Q: A lone histidine sits in a loop beside the helices that form this site on a bacterial chlorite dismutase family protein. The binder is a nanobody, numbered sequentially along its chain, and every substitution is in the nanobody.

Target: MTMIGRTYSSGREPNLEEWLLNKPLQNALNPDFPWAIWYPLRRNPEFYRLEHRERGRILGEHAMLGRSYAADGHASDIRLACFGLDTNDNEFVIGLVGPDLYPLSRLIQDMRSTEQTTKYIESLGPFFIGKVRQRFATCF

Starting nanobody: QVQLQESGGGLVQAGGSLRLSCAVSGIKDSLPSAYWYRQAPGKQRELVAIIYSNKSKSYADSAKGRFTISRDNTKNTVYLQMDNLKPEDTAVYYCNAFAFIKSYWGQGTQVTVSS

Backbone model:
Amino acid sequence: MTMIGRTYSSGREPNLEEWLLNKPLQNALNPDFPWAIWYPLRRNPEFYRLEHRERGRILGEHAMLGRSYAADGHASDIRLACFGLDTNDNEFVIGLVGPDLYPLSRLIQDMRSTEQTTKYIESLGPFFIGKVRQRFATCF
Amino acid sequence: QVQLQESGGGLVQAGGSLRLSCAVSGIKDSLPSAYWYRQAPGKQRELVAIIYSNKSKSYADSAKGRFTISRDNTKNTVYLQMDNLKPEDTAVYYCNAFAFIKSYWGQGTQVTVSS
């Protein structure tokens, strides 16, 4: 199964090069993060009919949990937009990377109770779990 | 190993204030991110506030402007200052911390706001 996505900006990031290029690459190549969980998602159409502020509030709850795991060194993410790039019409592909598998699974469990996941996710998964066997320092 | 103990709940009139405390023991290094959750009868548990390990803070919309999370690293204690309390704030409040391999929860403290 192949999933294709691109890095993207919300328009609120202070440094676009850091957010779009450096951080995703650093997370993917970090030798301290041997564990990865990759999964696609699609939101239901009603999410996109919400007013901008309400949509931001819902995404903010999700982001609060993600930031706590990142601050504690448990998880980092790689977020890819798939609009028009995925044959199964998924909207995003998420990679969670970290030093241990349990915190990645626990973060996914915690996110299941958020408003986004309970009300506005139409499909979530399948989940692909792996441990890094080899890294290439340069993508050429 | 890691233990959390809440205190400071009680009965208070609408418009009043309470300060919840969460004493954390069994931590060798710096205190991890800490969370306050609440759960009213018949409702899902909801996140109220986070204080991150770098000491920055975030609040759920229901708490913004009324609640303040803080911590005292010398006492390993996390606080939730709750001001301008409303009857809809009535719930059991739980503190939570996540260490490397396990989530730790306190037993909860009841907050009841009368009109």

How do they meet?

A: CDR1 and CDR2 lie against the target stretch from M64 to D72, while CDR3 reaches that histidine, H74, and the region from D100 to R106. All structures and binding effects here are computed estimates that experiments would have to confirm. Each step is compared with the reference, the best design so far.

Q: What does F98Q do, in CDR3?

A: F98 packs against target Y69, H74, Y102, P103 and R106. The predicted effect is strongly negative, and no reliable pose emerges. A polar amide probably suits this largely aromatic pocket poorly.

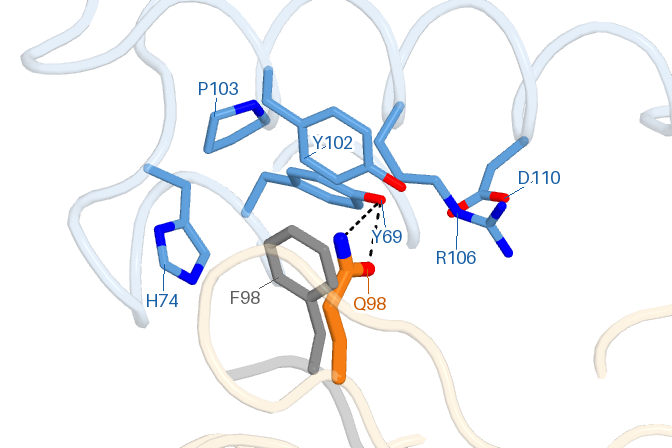
F98Q near target Y69, H74, Y102 and R106, with the old side chain gray, the new one orange and target residues blue. These views use one predicted model apiece and draw its polar contacts as dashes; the description keeps to bonds found in a majority of the models.

Q: And K102G, in the same loop?

A: K102 only grazes target Y102. The variant underperforms badly in silico, with no dependable placement. So faint a contact does not explain that; glycine may make CDR3 too flexible.

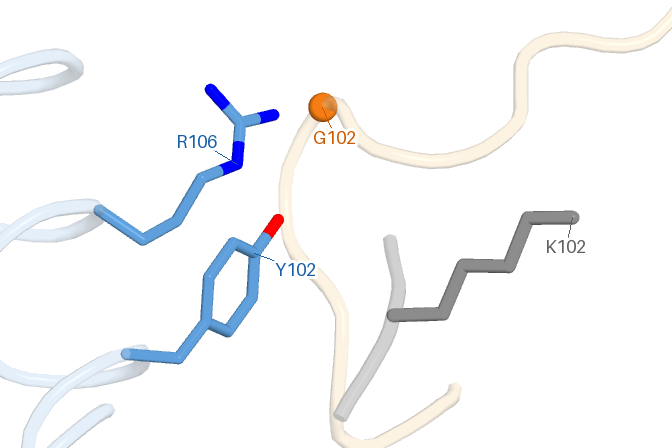
K102G, overlaid on the earlier pose, near target Y102 and R106.

Q: What about Y52S+S58F+I101R?

A: In CDR2, Y52 hydrogen-bonds to target R67 and the M64 backbone and packs along R67, S68 and A71, while S58 touches M64 and bonds to R67. In CDR3, I101 brushes target Y102. The trio outperforms in silico and becomes the reference.

The pose shifts. S52 scarcely touches the helix, F58 covers target E61, M64 and L65, and R101 forms a salt bridge with D100 and bonds to the P99 backbone. Framework Y37 gains target R106. Nonpolar cover and charge pairing may both help, though their shares cannot be separated.

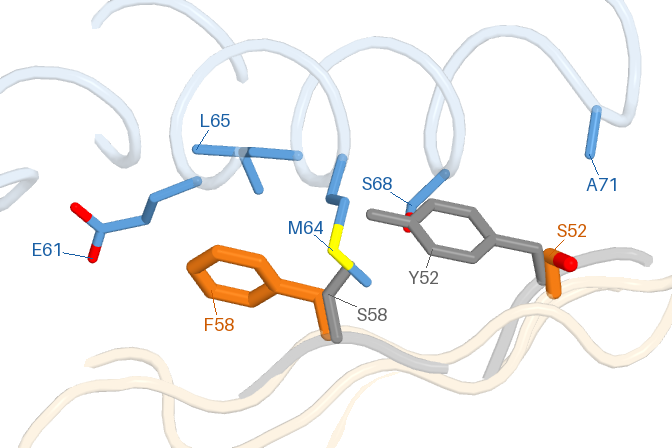
S58F and Y52S near target E61, M64, L65 and S68, with the old binder overlaid on the new pose.

Q: How does S52V+F58L+R101S fare?

A: S52 lightly touches target S68 and A71, F58 covers M64 and L65, and R101 pairs with D100. The predicted effect is sharply negative, leaving no trustworthy pose. Losing the ring and the positive charge together is a plausible cause.

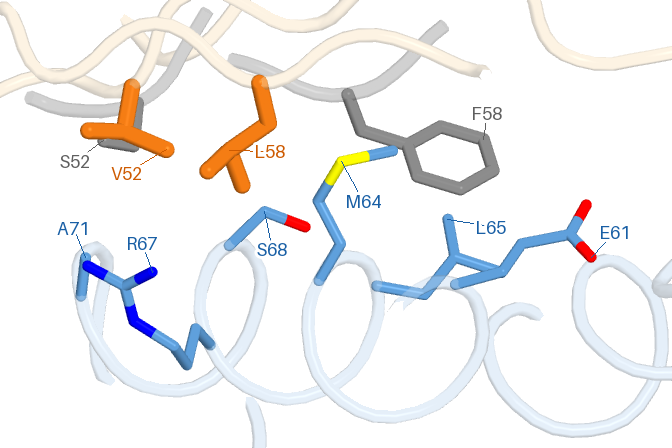
F58L and S52V near target E61, M64, L65 and S68.

Q: And S33D+S53T+N54H+S103T?

A: S33 in CDR1 and S53 in CDR2 both hydrogen-bond to target D72; N54 skims A71, and S103 in CDR3 rests on Y102. This set underperforms heavily in silico, without a credible pose. An aspartate beside target D72 could be repelled, although any of the changes might contribute.

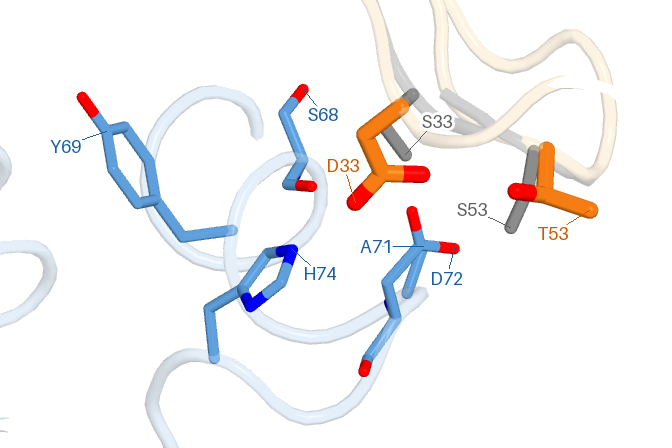
S33D and S53T, overlaid on the earlier pose, near target S68, A71 and D72.

Q: What does N54K do alone?

A: N54 makes only glancing contact with target A71. The predicted effect is negative. Lysine packs on A71 but finds no acidic partner, so its charge may go uncompensated.

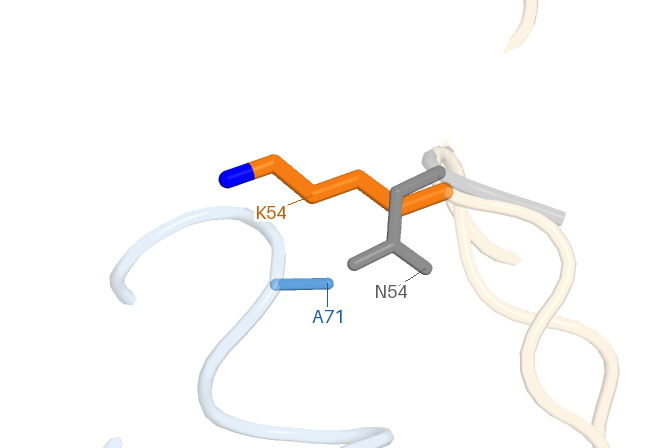
N54K beside target A71.

Q: What comes of K57R+F58L+F98Y?

A: K57 in CDR2 grazes target M64, F58 covers E61, M64 and L65, and F98 sits among H74, Y102, P103 and R106. In silico the variant underperforms by a wide margin, and its placement is uncertain. Tyrosine's hydroxyl may not fit the pocket, and F58L again appears in a losing set, but neither is isolated.

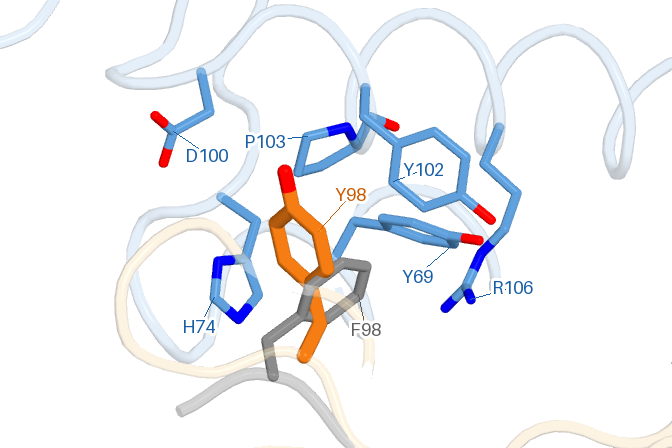
F98Y, overlaid on the earlier pose, near target Y69, H74, Y102 and R106.

Q: And F98M?

A: The ring being replaced lies against target H74, Y102, P103 and R106. The predicted effect is positive, and M98 is carried forward. It keeps those neighbors, reaches Y69 and adds a backbone hydrogen bond to H74. Flexible like glutamine but nonpolar like phenylalanine, methionine probably molds itself to the pocket.

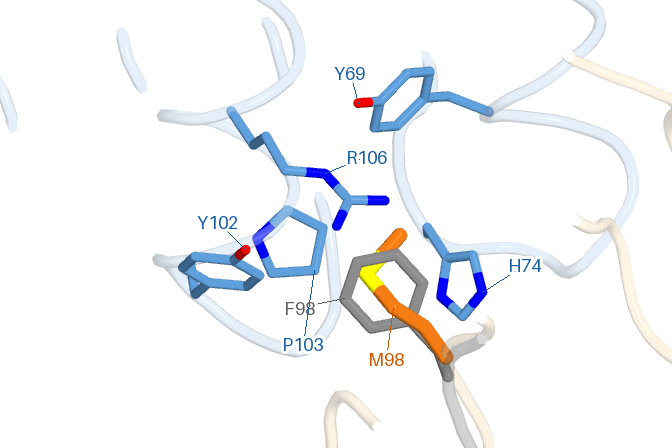
F98M among target Y69, H74, Y102, P103 and R106.

Q: How about S33W+Y59H+R101K+S103R?

A: S33 bonds to target D72, R101 pairs with D100 and S103 touches Y102; Y59 in CDR2 has no steady partner. The combination underperforms severely in silico, and no convincing pose forms. Tryptophan could crowd the helix, or the new arginine could repel target R106.

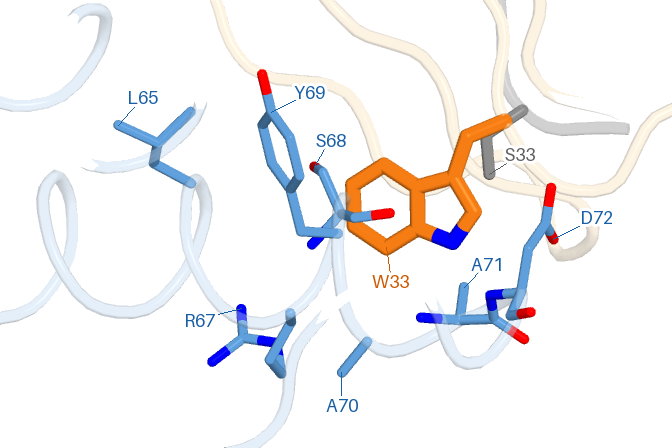
S33W, overlaid on the earlier pose, near target S68, Y69 and D72.

Q: What does S33R+S53T+S56I+S103D do?

A: S33 and S53 bond to target D72, S56 in CDR2 has no lasting contact, and S103 leans on Y102. This variant outperforms in silico and takes over as the reference.

The pose moves again. R33 forms salt bridges with target D72 and D110, bonds to S68 and packs on Y69. T53 holds D72, I56 covers M64 and S68, and D103 pairs with R106 and bonds to Y102. The binder's Y35 now bonds to target Y69 and D110. Matching opposite charges is a likely benefit, though no single substitution can claim it.

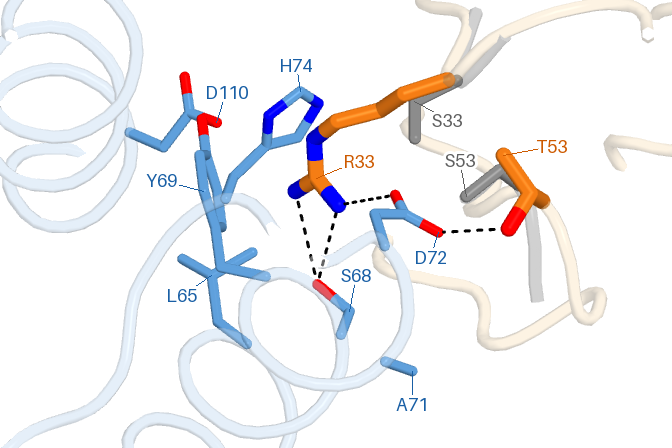
S33R and S53T near target S68, Y69, D72 and D110, with the old binder overlaid on the new pose.

Q: And Y35N+S52R+R101Y?

A: Besides those bonds, Y35 in CDR1 packs on target R106; S52 rests on S68, and R101 pairs with D100. The predicted effect is strongly negative, with the pose unresolved. Asparagine may be too short, arginine too bulky against the helix, and tyrosine cannot keep the salt bridge.

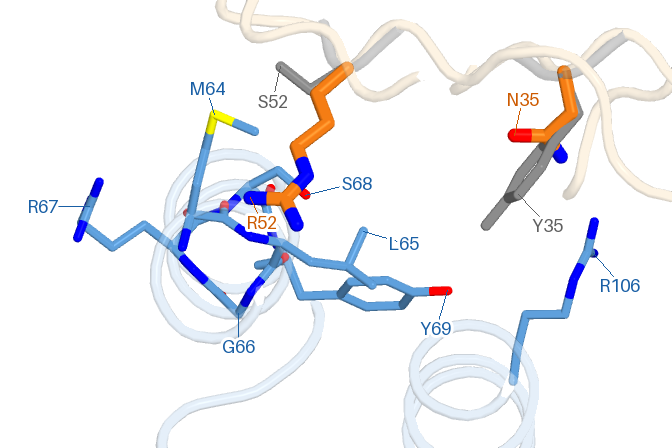
S52R and Y35N, overlaid on the earlier pose, near target S68, Y69 and R106.

Q: What happens with F100K, in CDR3?

A: F100 lies on target G73, H74 and P99. The predicted effect is about neutral, so the reference stays. Lysine only brushes target H74, D100, Y102 and P103, suggesting that the ring's packing is not essential.

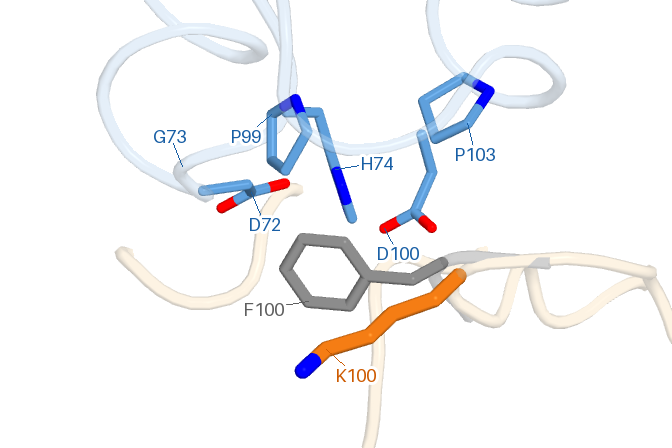
F100K near target G73, H74, P99 and D100.

Q: And Y35Q+I50H+T53Y+F100R?

A: Y35 bonds to target Y69 and D110, I50 in CDR2 touches D110, T53 grips D72, and F100 covers G73, H74 and P99. Together the changes underperform greatly in silico.

New contacts do form: Q35 bonds to target R106 and D110, H50 to S68, and R100 pairs with D100. However, Y53 keeps only a backbone bond to D72, and the binder's R33 loses S68, Y69 and D72 while nearing the like-charged R106. That disruption probably outweighs the gains.

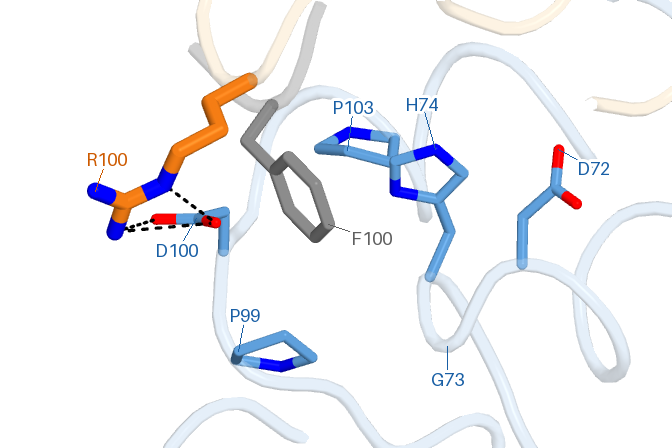
F100R near target H74, P99 and D100.

Q: What about R33D+Y35L+F58A+A99P?

A: R33 bridges target D72 and D110, Y35 bonds to Y69 and D110, and F58 packs on E61, L65, S113 and T114. A99 in CDR3 skims H74, Y102 and P103. The predicted effect is very negative, and no reliable pose is found. An acid facing acids, lost aromatic contacts and a proline constraining the loop could each be responsible.

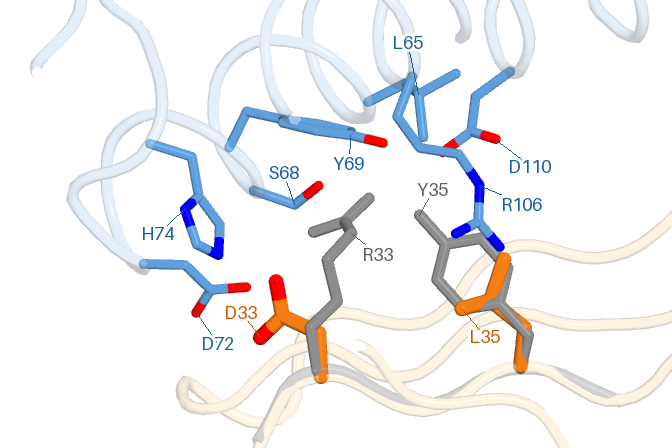
R33D and Y35L, overlaid on the earlier pose, near target Y69, D72, R106 and D110.

Q: And R101N?

A: R101 packs against target D100 and forms a salt bridge with it. Asparagine underperforms in silico. Short and neutral, it hardly reaches target D100 or Y102, so the lost pairing is the likely cost.

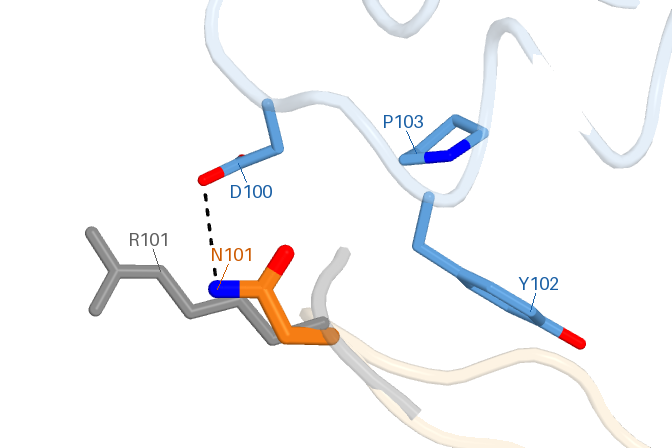
R101N near target D100, Y102 and P103.

Q: Which design is best overall?

A: It carries S33R+Y52S+S53T+S56I+S58F+F98M+I101R+S103D and far outperforms the start in silico, although its modelled interface is only moderately certain.

Final nanobody: QVQLQESGGGLVQAGGSLRLSCAVSGIKDSLPRAYWYRQAPGKQRELVAIISTNKIKFYADSAKGRFTISRDNTKNTVYLQMDNLKPEDTAVYYCNAMAFRKDYWGQGTQVTVSS

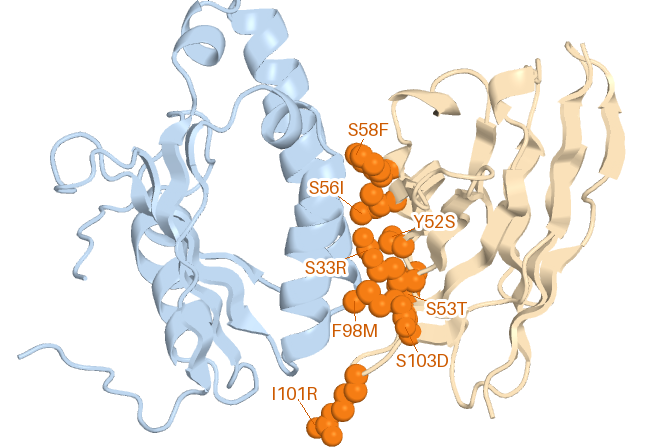
The final complex, with the target pale blue, the binder pale orange and side chains that differ from the start as orange spheres.

Q: What does this target want from a binder?

A: The predictions favor complementary charges around a nonpolar anchor. The clearest evidence, from single substitutions, supports flexible, nonpolar methionine at binder position 98, in the pocket beside target H74, and arginine at 101, facing target D100.

With evidence only from combined changes, they also favor binder R33 between target D72 and D110, D103 against target R106, and T53 bonding to target D72. Along the helix bearing target M64, L65 and S68, they prefer a small residue at binder position 52 and nonpolar I56 and F58. The binder's Y35 is worth keeping for its bonds to target Y69 and D110, while position 100 tolerates lysine.

They disfavor glutamine at binder position 98, glycine at 102, lysine at 54 and asparagine at 101. An acid at 33 or a smaller side chain at 35 or 58 in place of the ring also looks risky, though these appear only alongside other changes.